# Shaping an antibody interface against a YdhG-like protein

The target was a YdhG-like domain-containing protein from Alphaproteobacteria, possibly just one domain of it.

Target sequence: MPAAFKDAAVQAVFDQYEADVRDKLLSLRDLIFDQAALIPSVGPLSESLKWGQPAYHPVANRIGTTVRLDAIPGSGGAVALYVPCSTTLISDILTRYPDVFDSQGKRALVFAPDTPIPESELRHGIAMALTYHRRNVL

Its site combined strands and loops with the edge of a helix, offering hydrophobic side chains, exposed backbone and charges of both signs. The binder was an antibody Fv, numbered sequentially along each chain.

Starting design: VH: EVQLVESGGGLVQPGGSLRLSCAASGYTFGYYIIHWVRQAPGKGLEWVGYNTPSKNYANYNEKFKGRFTISSDKSKNTAYLQMNSLRAEDTAVYYCSRTELGGILQYWGQGTLVTVSS VL: DIQMTQSPSSLSASVGDRVTITCRASQAIDVAVAWYQQKPGKAPKLLIYSASNLYTGVPSRFSGSGSGTDFTLTISSLQPEDFATYYCQEDYDDPLTFGQGTKVEIK

Co-folded model of the target and the binder:
Amino acid sequence: MPAAFKDAAVQAVFDQYEADVRDKLLSLRDLIFDQAALIPSVGPLSESLKWGQPAYHPVANRIGTTVRLDAIPGSGGAVALYVPCSTTLISDILTRYPDVFDSQGKRALVFAPDTPIPESELRHGIAMALTYHRRNVL
Amino acid sequence: EVQLVESGGGLVQPGGSLRLSCAASGYTFGYYIIHWVRQAPGKGLEWVGYNTPSKNYANYNEKFKGRFTISSDKSKNTAYLQMNSLRAEDTAVYYCSRTELGGILQYWGQGTLVTVSS
Amino acid sequence: DIQMTQSPSSLSASVGDRVTITCRASQAIDVAVAWYQQKPGKAPKLLIYSASNLYTGVPSRFSGSGSGTDFTLTISSLQPEDFATYYCQEDYDDPLTFGQGTKVEIK
Repeated sequence: MPAAFKDAAVQAVFDQYEADVRDKLLSLRDLIFDQAALIPSVGPLSESLKWGQPAYHPVANRIGTTVRLDAIPGSGGAVALYVPCSTTLISDILTRYPDVFDSQGKRALVFAPDTPIPESELRHGIAMALTYHRRNVL
Repeated sequence: EVQLVESGGGLVQPGGSLRLSCAASGYTFGYYIIHWVRQAPGKGLEWVGYNTPSKNYANYNEKFKGRFTISSDKSKNTAYLQMNSLRAEDTAVYYCSRTELGGILQYWGQGTLVTVSS
Repeated sequence: DIQMTQSPSSLSASVGDRVTITCRASQAIDVAVAWYQQKPGKAPKLLIYSASNLYTGVPSRFSGSGSGTDFTLTISSLQPEDFATYYCQEDYDDPLTFGQGTKVEIK
């Protein structure tokens, strides 16, 4: 079951996407909530807007980092999963899964229109983001 | 190449209204977030809010919510700060700033002075 | 909201001195800190982002460090053009917060 929206502003942003873009972003959203549910240390997620983008992080401090979702303007329907550019996440994911993902610098995995999302590999990338600060726990 | 030019500042009476403009050039306006930051004379920087032009979305420092509205017009490559119910403490230089995404403020305009005085 | 506390509020130093300015966040913010320089009558200018990354065109005498709650801007050898006010800023959360600023005066 897809997670219900509890933040009306987030829902309104999803409602404004074109249908194909919205469907792909909703599937990414489902993967984020699925991975959080599978990892006990992540706990409940906060869902909000950061910079006008749907944003997700563990409610508890020092577990993971923020994942944001958005359409890429002017791309003909591409979407992105964003992480903070100060993390090593994009580099780490590309090193683990060579030739699986397209990226934009240090901050995004990019998904072209009409290209299947590599769901198994992406689930691991999402888990890495949601547990990012636990990788360095003393 | 990226240029931001604020305008519309001036002297206004308490309780009055003023609309500031931030004209942008040298980039695709709808791809980037525009922030507003102000600085009272002799004081530090204070974030006002932002607009995401591609989504017609804005968010604000809670201090200004209800009195200030941030918007944009993509056809004119311009962001706006509408200020209502102005008070003396709103006297400041108002800057617009662009970032790719998030809150790293890479490009700044020159600022426009707003003076709220009887 | 996150509060950013800068220290000191002002300092005087001589050309060639090593200058250190600190900023403390009210909660852990990873490395989500930027530093700005502002000269009188001018807009702020980005120096450092993500706590330690030097922005393009910024002289190498500027450096940043820290993670979590404690962050530092260092000028290794102060130059006359470094007279300015310096601000830290968090970009961890949607509402941005600036520190109150540190005025650096050159003797």

All structures and outcomes here were computed, and none was tested by experiment. Each variant was built on the running best, initially the starting design. Mutations were always in the binder, and the contact partners named belong to the target.

## 1. Heavy-chain 57, light-chain 94

Isoleucine went in place of heavy-chain Tyr57, which lay against Leu49 and Gly52, and glycine in place of light-chain Asp94, which contacted Trp51. In terms of binding the target, this presumably made the binder inferior to the running best. No reliable pose emerged, though both smaller residues plausibly gave up contact surface.

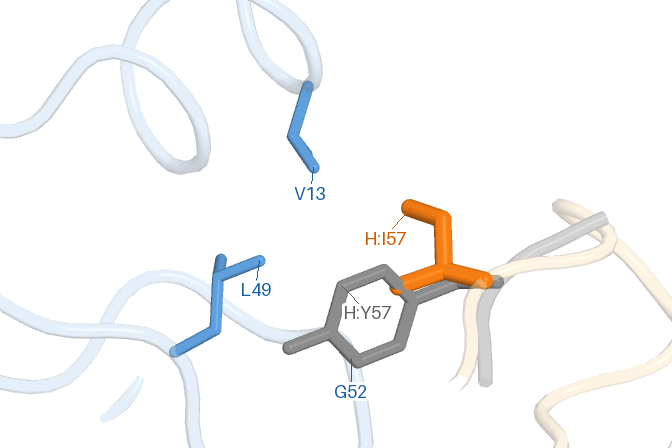
Isoleucine in place of heavy-chain Tyr57 near target Val13, Leu49 and Gly52, with old side chains gray, new ones orange and target residues blue. Throughout, dashed lines are the polar contacts of just the one model drawn; the text follows the consensus of the predictions, so the two can differ.

## 2. Heavy-chain 103, light-chain 96

Phenylalanine went in place of heavy-chain Gly103, which grazed Trp51, and isoleucine in place of light-chain Leu96, which rested against it. For this variant, we'd expect binding to be far weaker than the running best's. The model could not place it confidently; added bulk or altered branching may have crowded the tryptophan.

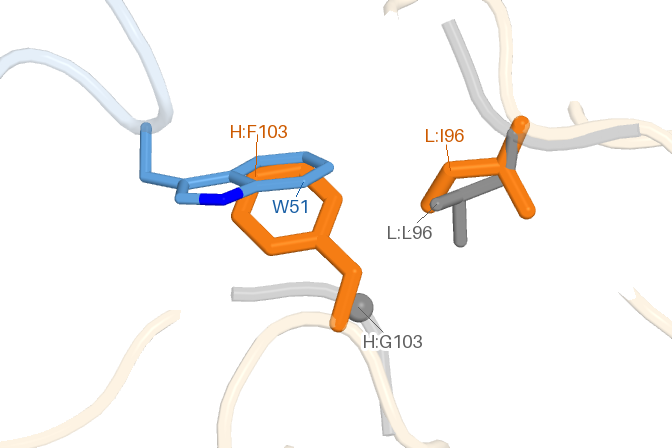
Heavy-chain Phe103 and light-chain Ile96 near target Trp51, with the variant laid onto the earlier pose.

## 3. Heavy-chain 50 and 102

Methionine went in place of heavy-chain Tyr50, which lay against Trp51 and hydrogen-bonded to its backbone, and leucine in place of heavy-chain Gly102, which brushed Trp51. Probably, these mutations left the binder holding the target much less tightly. The pose was uncertain, but methionine lacks both tyrosine's ring and its hydroxyl, a possible cause.

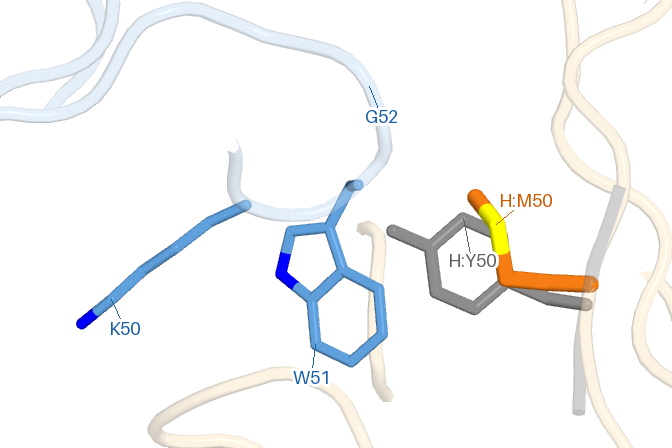
Methionine in place of heavy-chain Tyr50, with target Lys50, Trp51 and Gly52.

## 4. Heavy-chain 52 and 101

Valine went in place of heavy-chain Thr52, which hydrogen-bonded to the Trp51 backbone, and proline in place of heavy-chain Leu101, which contacted Gln53, Tyr82 and Arg107. Predicted affinity increased, making this the running best.

Both new residues touched the target only lightly, while heavy-chain Lys55 gained a hydrogen bond to the Gly52 backbone. Proline may have stiffened CDR-H3 in a useful shape, though the mutations' effects could not be separated.

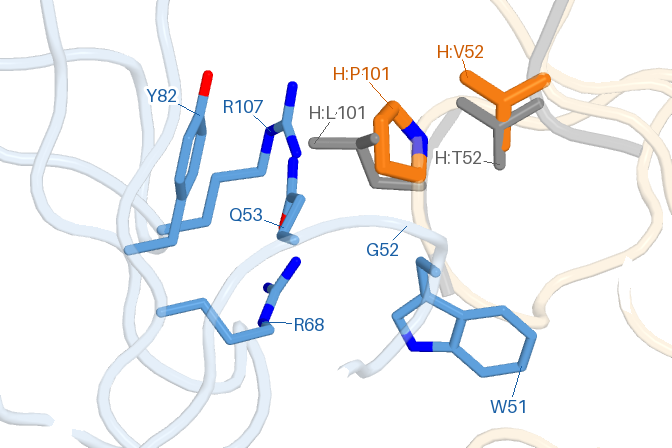
Heavy-chain Val52 and Pro101, with target Trp51, Gly52, Gln53, Arg68, Tyr82 and Arg107.

## 5. Heavy-chain 50 and 57

Histidine went in place of heavy-chain Tyr50, the Trp51 backbone's partner, and phenylalanine in place of heavy-chain Tyr57, beside Leu49 and Gly52. Once these mutations were made, the modelled interaction was severely undermined. Both rings kept their packing, but the hydrogen bond disappeared. As with methionine, the loss suggested that position 50 needed tyrosine's hydroxyl and reach.

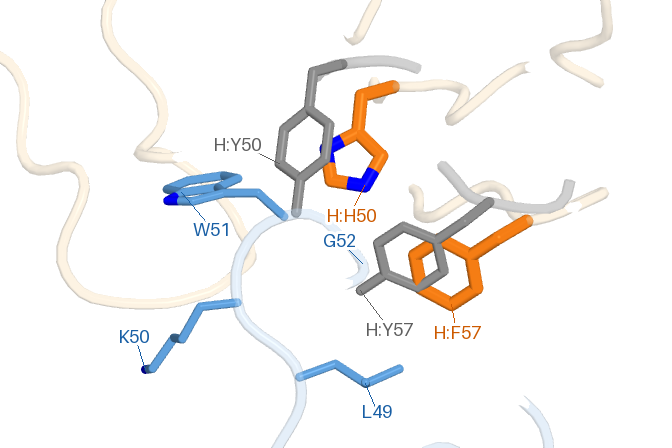
Heavy-chain His50 and Phe57, with target Leu49, Lys50, Trp51 and Gly52.

## 6. Heavy-chain 31, light-chain 28

Leucine went in place of heavy-chain Tyr31, which covered Pro73 and Gly74, and glutamate in place of light-chain Ala28, which skimmed Arg62. The prediction showed essentially no change in affinity, and neither was kept.

Leucine retained only Pro73, glutamate contacted Asn61 and formed a salt bridge with Arg62, and heavy-chain Pro101 settled against Arg107. Gains and losses may have cancelled, or an exposed salt bridge may have been worth little.

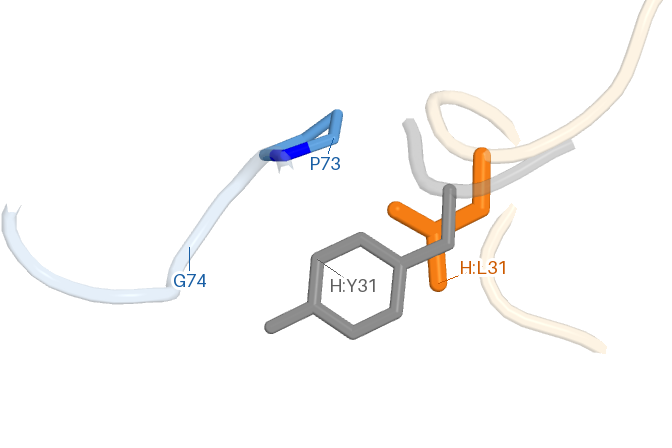
Leucine in place of heavy-chain Tyr31, with target Pro73 and Gly74.

## 7. Heavy-chain 54, light-chain 31

Arginine went in place of heavy-chain Ser54, which had no steady contact, and lysine in place of light-chain Val31, which lay against Ser86. This presumably made the binder superior to the running best, and both were carried forward.

Arginine reached Asp70 for a salt bridge and leaned on Pro73, whereas lysine only grazed Ser86. The long, positive side chain beside a target carboxylate was the likelier contributor.

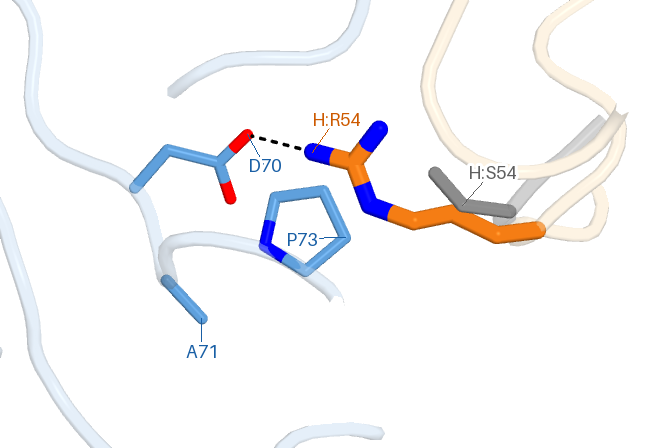
Arginine in place of heavy-chain Ser54, with target Asp70, Ala71 and Pro73.

## 8. Heavy-chain 57, light-chain 94

Arginine went in place of heavy-chain Tyr57, over Leu49 and Gly52, and glutamate in place of light-chain Asp94, now only brushing Lys50 and Trp51. We'd expect weaker binding than the running best's.

Glutamate met Trp51 and hydrogen-bonded to its backbone, but arginine traded Gly52 for Val13, and heavy-chain Pro101 lost a backbone hydrogen bond to Arg107. A flexible, charged side chain probably covered this patch less well than tyrosine.

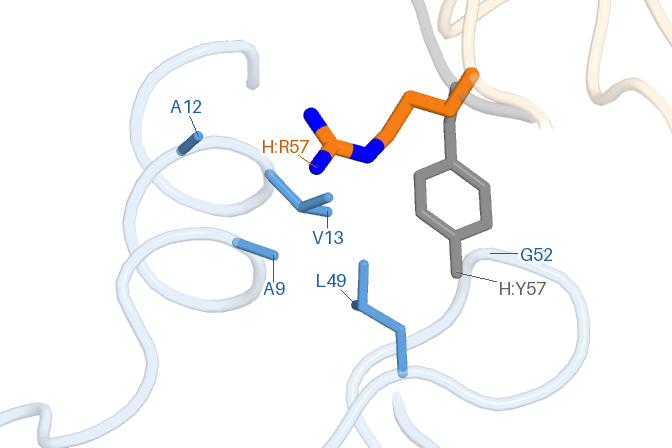
Arginine in place of heavy-chain Tyr57, with target Ala9, Ala12, Val13, Leu49 and Gly52.

## 9. Light-chain 32 and 94

Serine went in place of light-chain Ala32, at the edge of Ser86, and tryptophan in place of light-chain Asp94, close to Lys50 and Trp51. Probably, the binder was left holding the target far less tightly. No trustworthy pose was found; tryptophan may have been too bulky, and it removed a negative charge near Lys50.

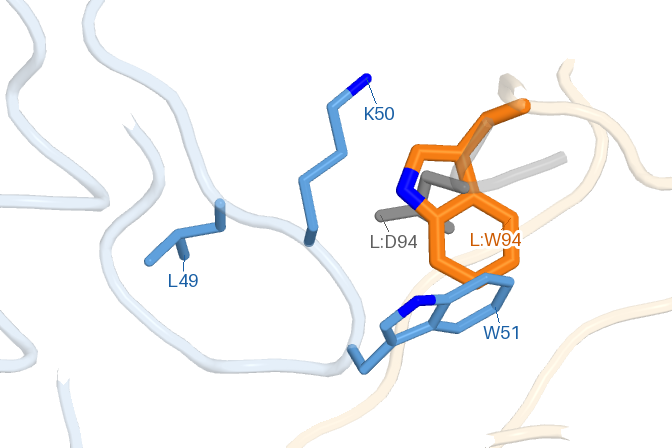
Light-chain Trp94 near target Leu49, Lys50 and Trp51, with the variant laid onto the earlier pose.

## 10. Heavy-chain 103, light-chain 53

Methionine went in place of heavy-chain Gly103, which grazed Trp51, and arginine in place of light-chain Asn53, which grazed Lys106. Computed affinity decreased relative to the running best. Methionine made only faint contact with Cys85 and Arg107, while arginine pressed against Lys106. Like charges probably repelled, and the loop may also have needed glycine's flexibility.

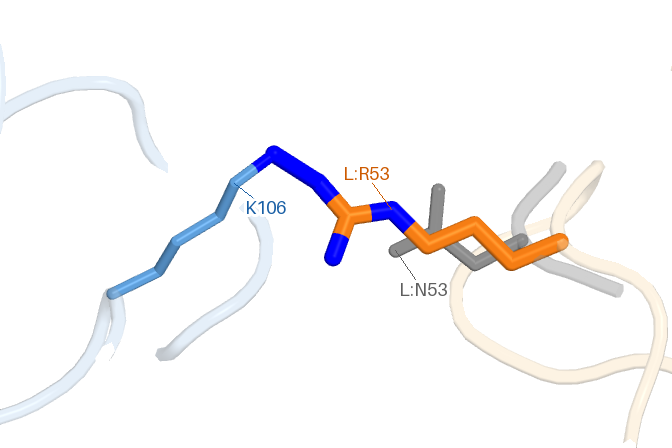
Arginine in place of light-chain Asn53, with target Lys106.

## 11. Heavy-chain 102, light-chain 95

Aspartate went in place of heavy-chain Gly102, which brushed Trp51, and threonine in place of light-chain Pro95, which had no steady contact. With these mutations, the predicted interaction was strengthened, giving a new running best.

Aspartate formed a salt bridge with Arg107, while threonine stayed off the target. Charge pairing, which leucine could not offer here, was the likely reason, though removing proline could have reshaped CDR-L3.

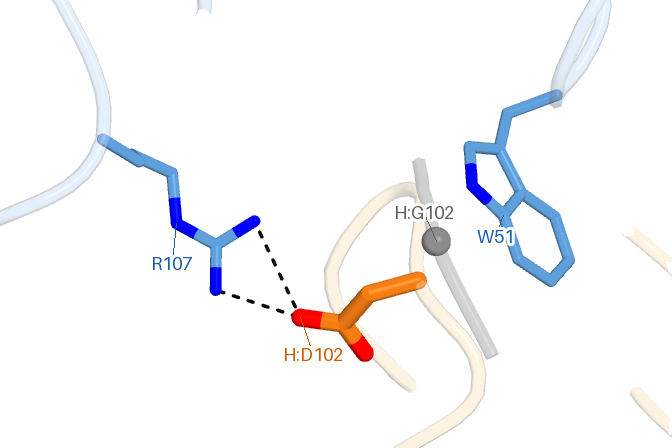
Aspartate in place of heavy-chain Gly102, with target Trp51 and Arg107.

## 12. Heavy-chain 31 and 101

Aspartate went in place of heavy-chain Tyr31, over Pro73 and Gly74, and lysine in place of heavy-chain Pro101, now against Trp51. The computed result was a loss in affinity. Aspartate scarcely reached Pro73, and lysine found no lasting partner. Both probably sacrificed nonpolar packing, some of which leucine had preserved at position 31.

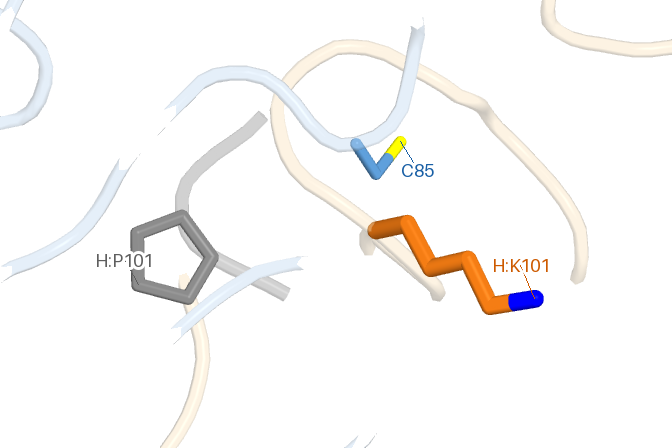
Lysine in place of heavy-chain Pro101, with target Cys85 and the old binder laid onto the new pose.

## 13. Heavy-chain 57 and 102

Threonine went in place of heavy-chain Tyr57, against Leu49 and Gly52, and leucine in place of heavy-chain Asp102, paired with Arg107. This presumably made the binder far inferior to the running best. Threonine only skimmed Gly52, and leucine only brushed Trp51, Arg68 and Arg107. Losing the ring's coverage and the salt bridge together likely explained the drop.

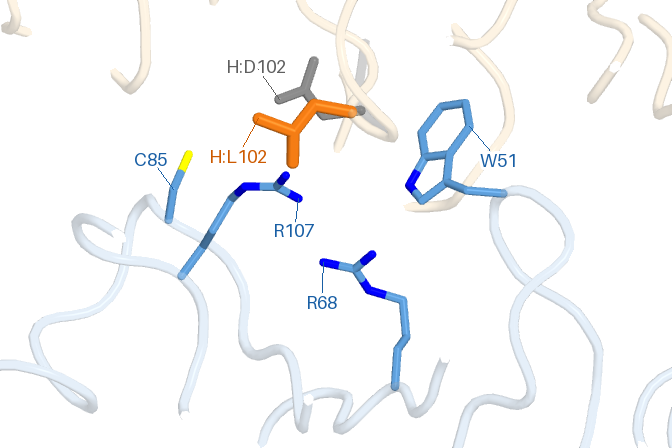
Leucine in place of heavy-chain Asp102, with target Trp51, Arg68, Cys85 and Arg107.

## 14. Heavy-chain 54 and 101

Phenylalanine went in place of heavy-chain Arg54, which engaged Asp70 and Pro73, and arginine in place of heavy-chain Pro101, against Trp51. We'd expect this variant to bind more weakly than the running best. Phenylalanine kept Pro73 but lost the salt bridge. The new arginine merely grazed Tyr82 and Arg107; like lysine, it probably suited this basic region poorly.

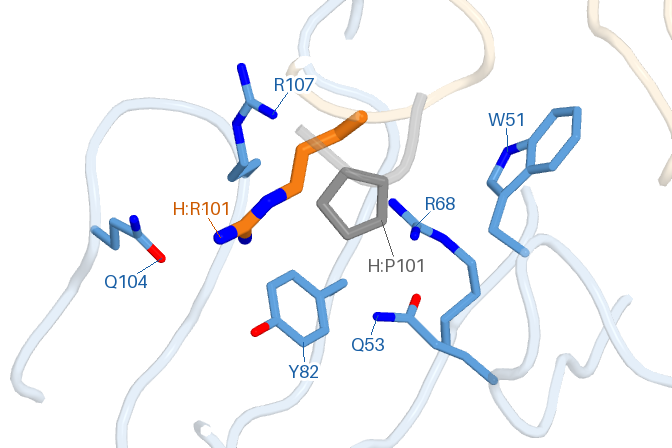
Arginine in place of heavy-chain Pro101, with target Trp51, Gln53, Arg68, Tyr82, Gln104 and Arg107.

## 15. Heavy-chain 58 and 99, light-chain 33 and 92

This variant had serine in place of heavy-chain Ala58, aspartate in place of heavy-chain Thr99, leucine in place of light-chain Val33 and isoleucine in place of light-chain Tyr92. None of the old residues touched the target steadily. Probably, the binder now held the target more tightly, and all four were kept.

Only isoleucine gained a contact, a backbone hydrogen bond to Lys50. Since any residue has a backbone, the benefit may have come from loop positioning, with no single mutation clearly responsible.

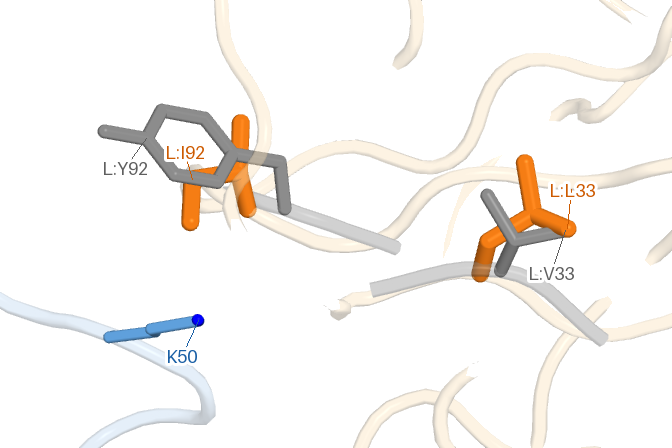
Light-chain Ile92 and Leu33, with target Lys50.

## 16. Heavy-chain 33 and 55, light-chain 92 and 94

Aspartate went in place of heavy-chain Ile33, against Trp51, and arginine in place of heavy-chain Lys55, bonded to Tyr17, Gly52 and Asp70. Leucine went in place of light-chain Ile92, bonded to Lys50, and glycine in place of light-chain Asp94, which contacted Lys50 and the Trp51 backbone. Predicted affinity fell sharply.

Arginine kept Gly52 and Asp70 but exchanged Tyr17 for Val13. The other mutated positions largely let go, and heavy-chain Pro101 lost Trp51 and Arg107. Stripping the surroundings of Trp51 was probably costly.

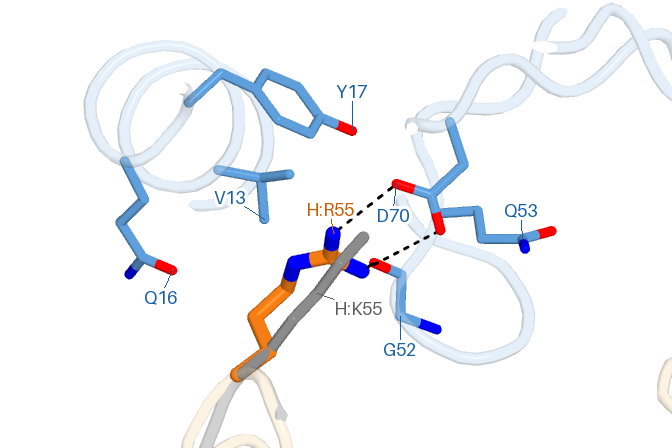
Arginine in place of heavy-chain Lys55, with target Val13, Gln16, Tyr17, Gly52, Gln53 and Asp70.

## What the target wanted

Variant 15 was the best overall, combining the mutations of variants 4, 7, 11 and 15. Its interface was confidently modelled, and its predicted binding far exceeded the starting design's.

Final design: VH: EVQLVESGGGLVQPGGSLRLSCAASGYTFGYYIIHWVRQAPGKGLEWVGYNVPRKNYSNYNEKFKGRFTISSDKSKNTAYLQMNSLRAEDTAVYYCSRDEPDGILQYWGQGTLVTVSS VL: DIQMTQSPSSLSASVGDRVTITCRASQAIDKALAWYQQKPGKAPKLLIYSASNLYTGVPSRFSGSGSGTDFTLTISSLQPEDFATYYCQEDIDDTLTFGQGTKVEIK

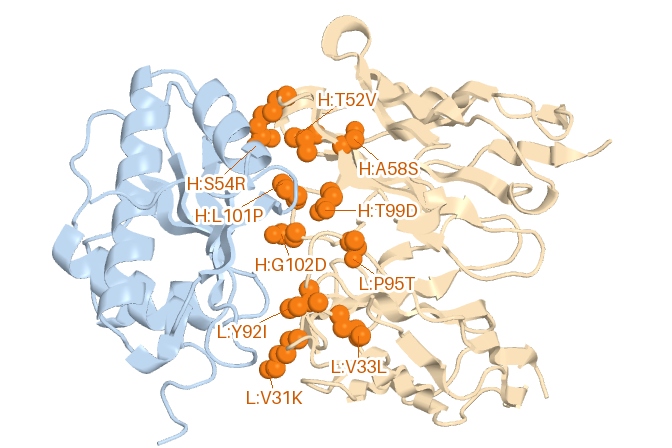
The final complex, with the target pale blue, the binder pale orange and side chains differing from the start as orange spheres.

The predictions favored enclosing target Trp51 with heavy-chain Ile33, Tyr50 and Pro101 and light-chain Leu96, while heavy-chain Tyr50 and light-chain Asp94 hydrogen-bonded to its backbone. Heavy-chain Tyr57 covered Leu49 and Gly52, heavy-chain Tyr31 covered Pro73 and Gly74, and the backbone of light-chain Asp91 and Ile92 held Lys50.

They also favored complementary charges: positive heavy-chain Arg54 and Lys55 facing target Asp70, and negative heavy-chain Asp102 facing Arg68 and Arg107.

Although mutations were never tested singly, the predictions argued against replacing heavy-chain Tyr50, Tyr57 or Gly103, or light-chain Asp94. They likewise disfavored leucine at heavy-chain 102, and positive side chains at heavy-chain 101 or beside target Lys106.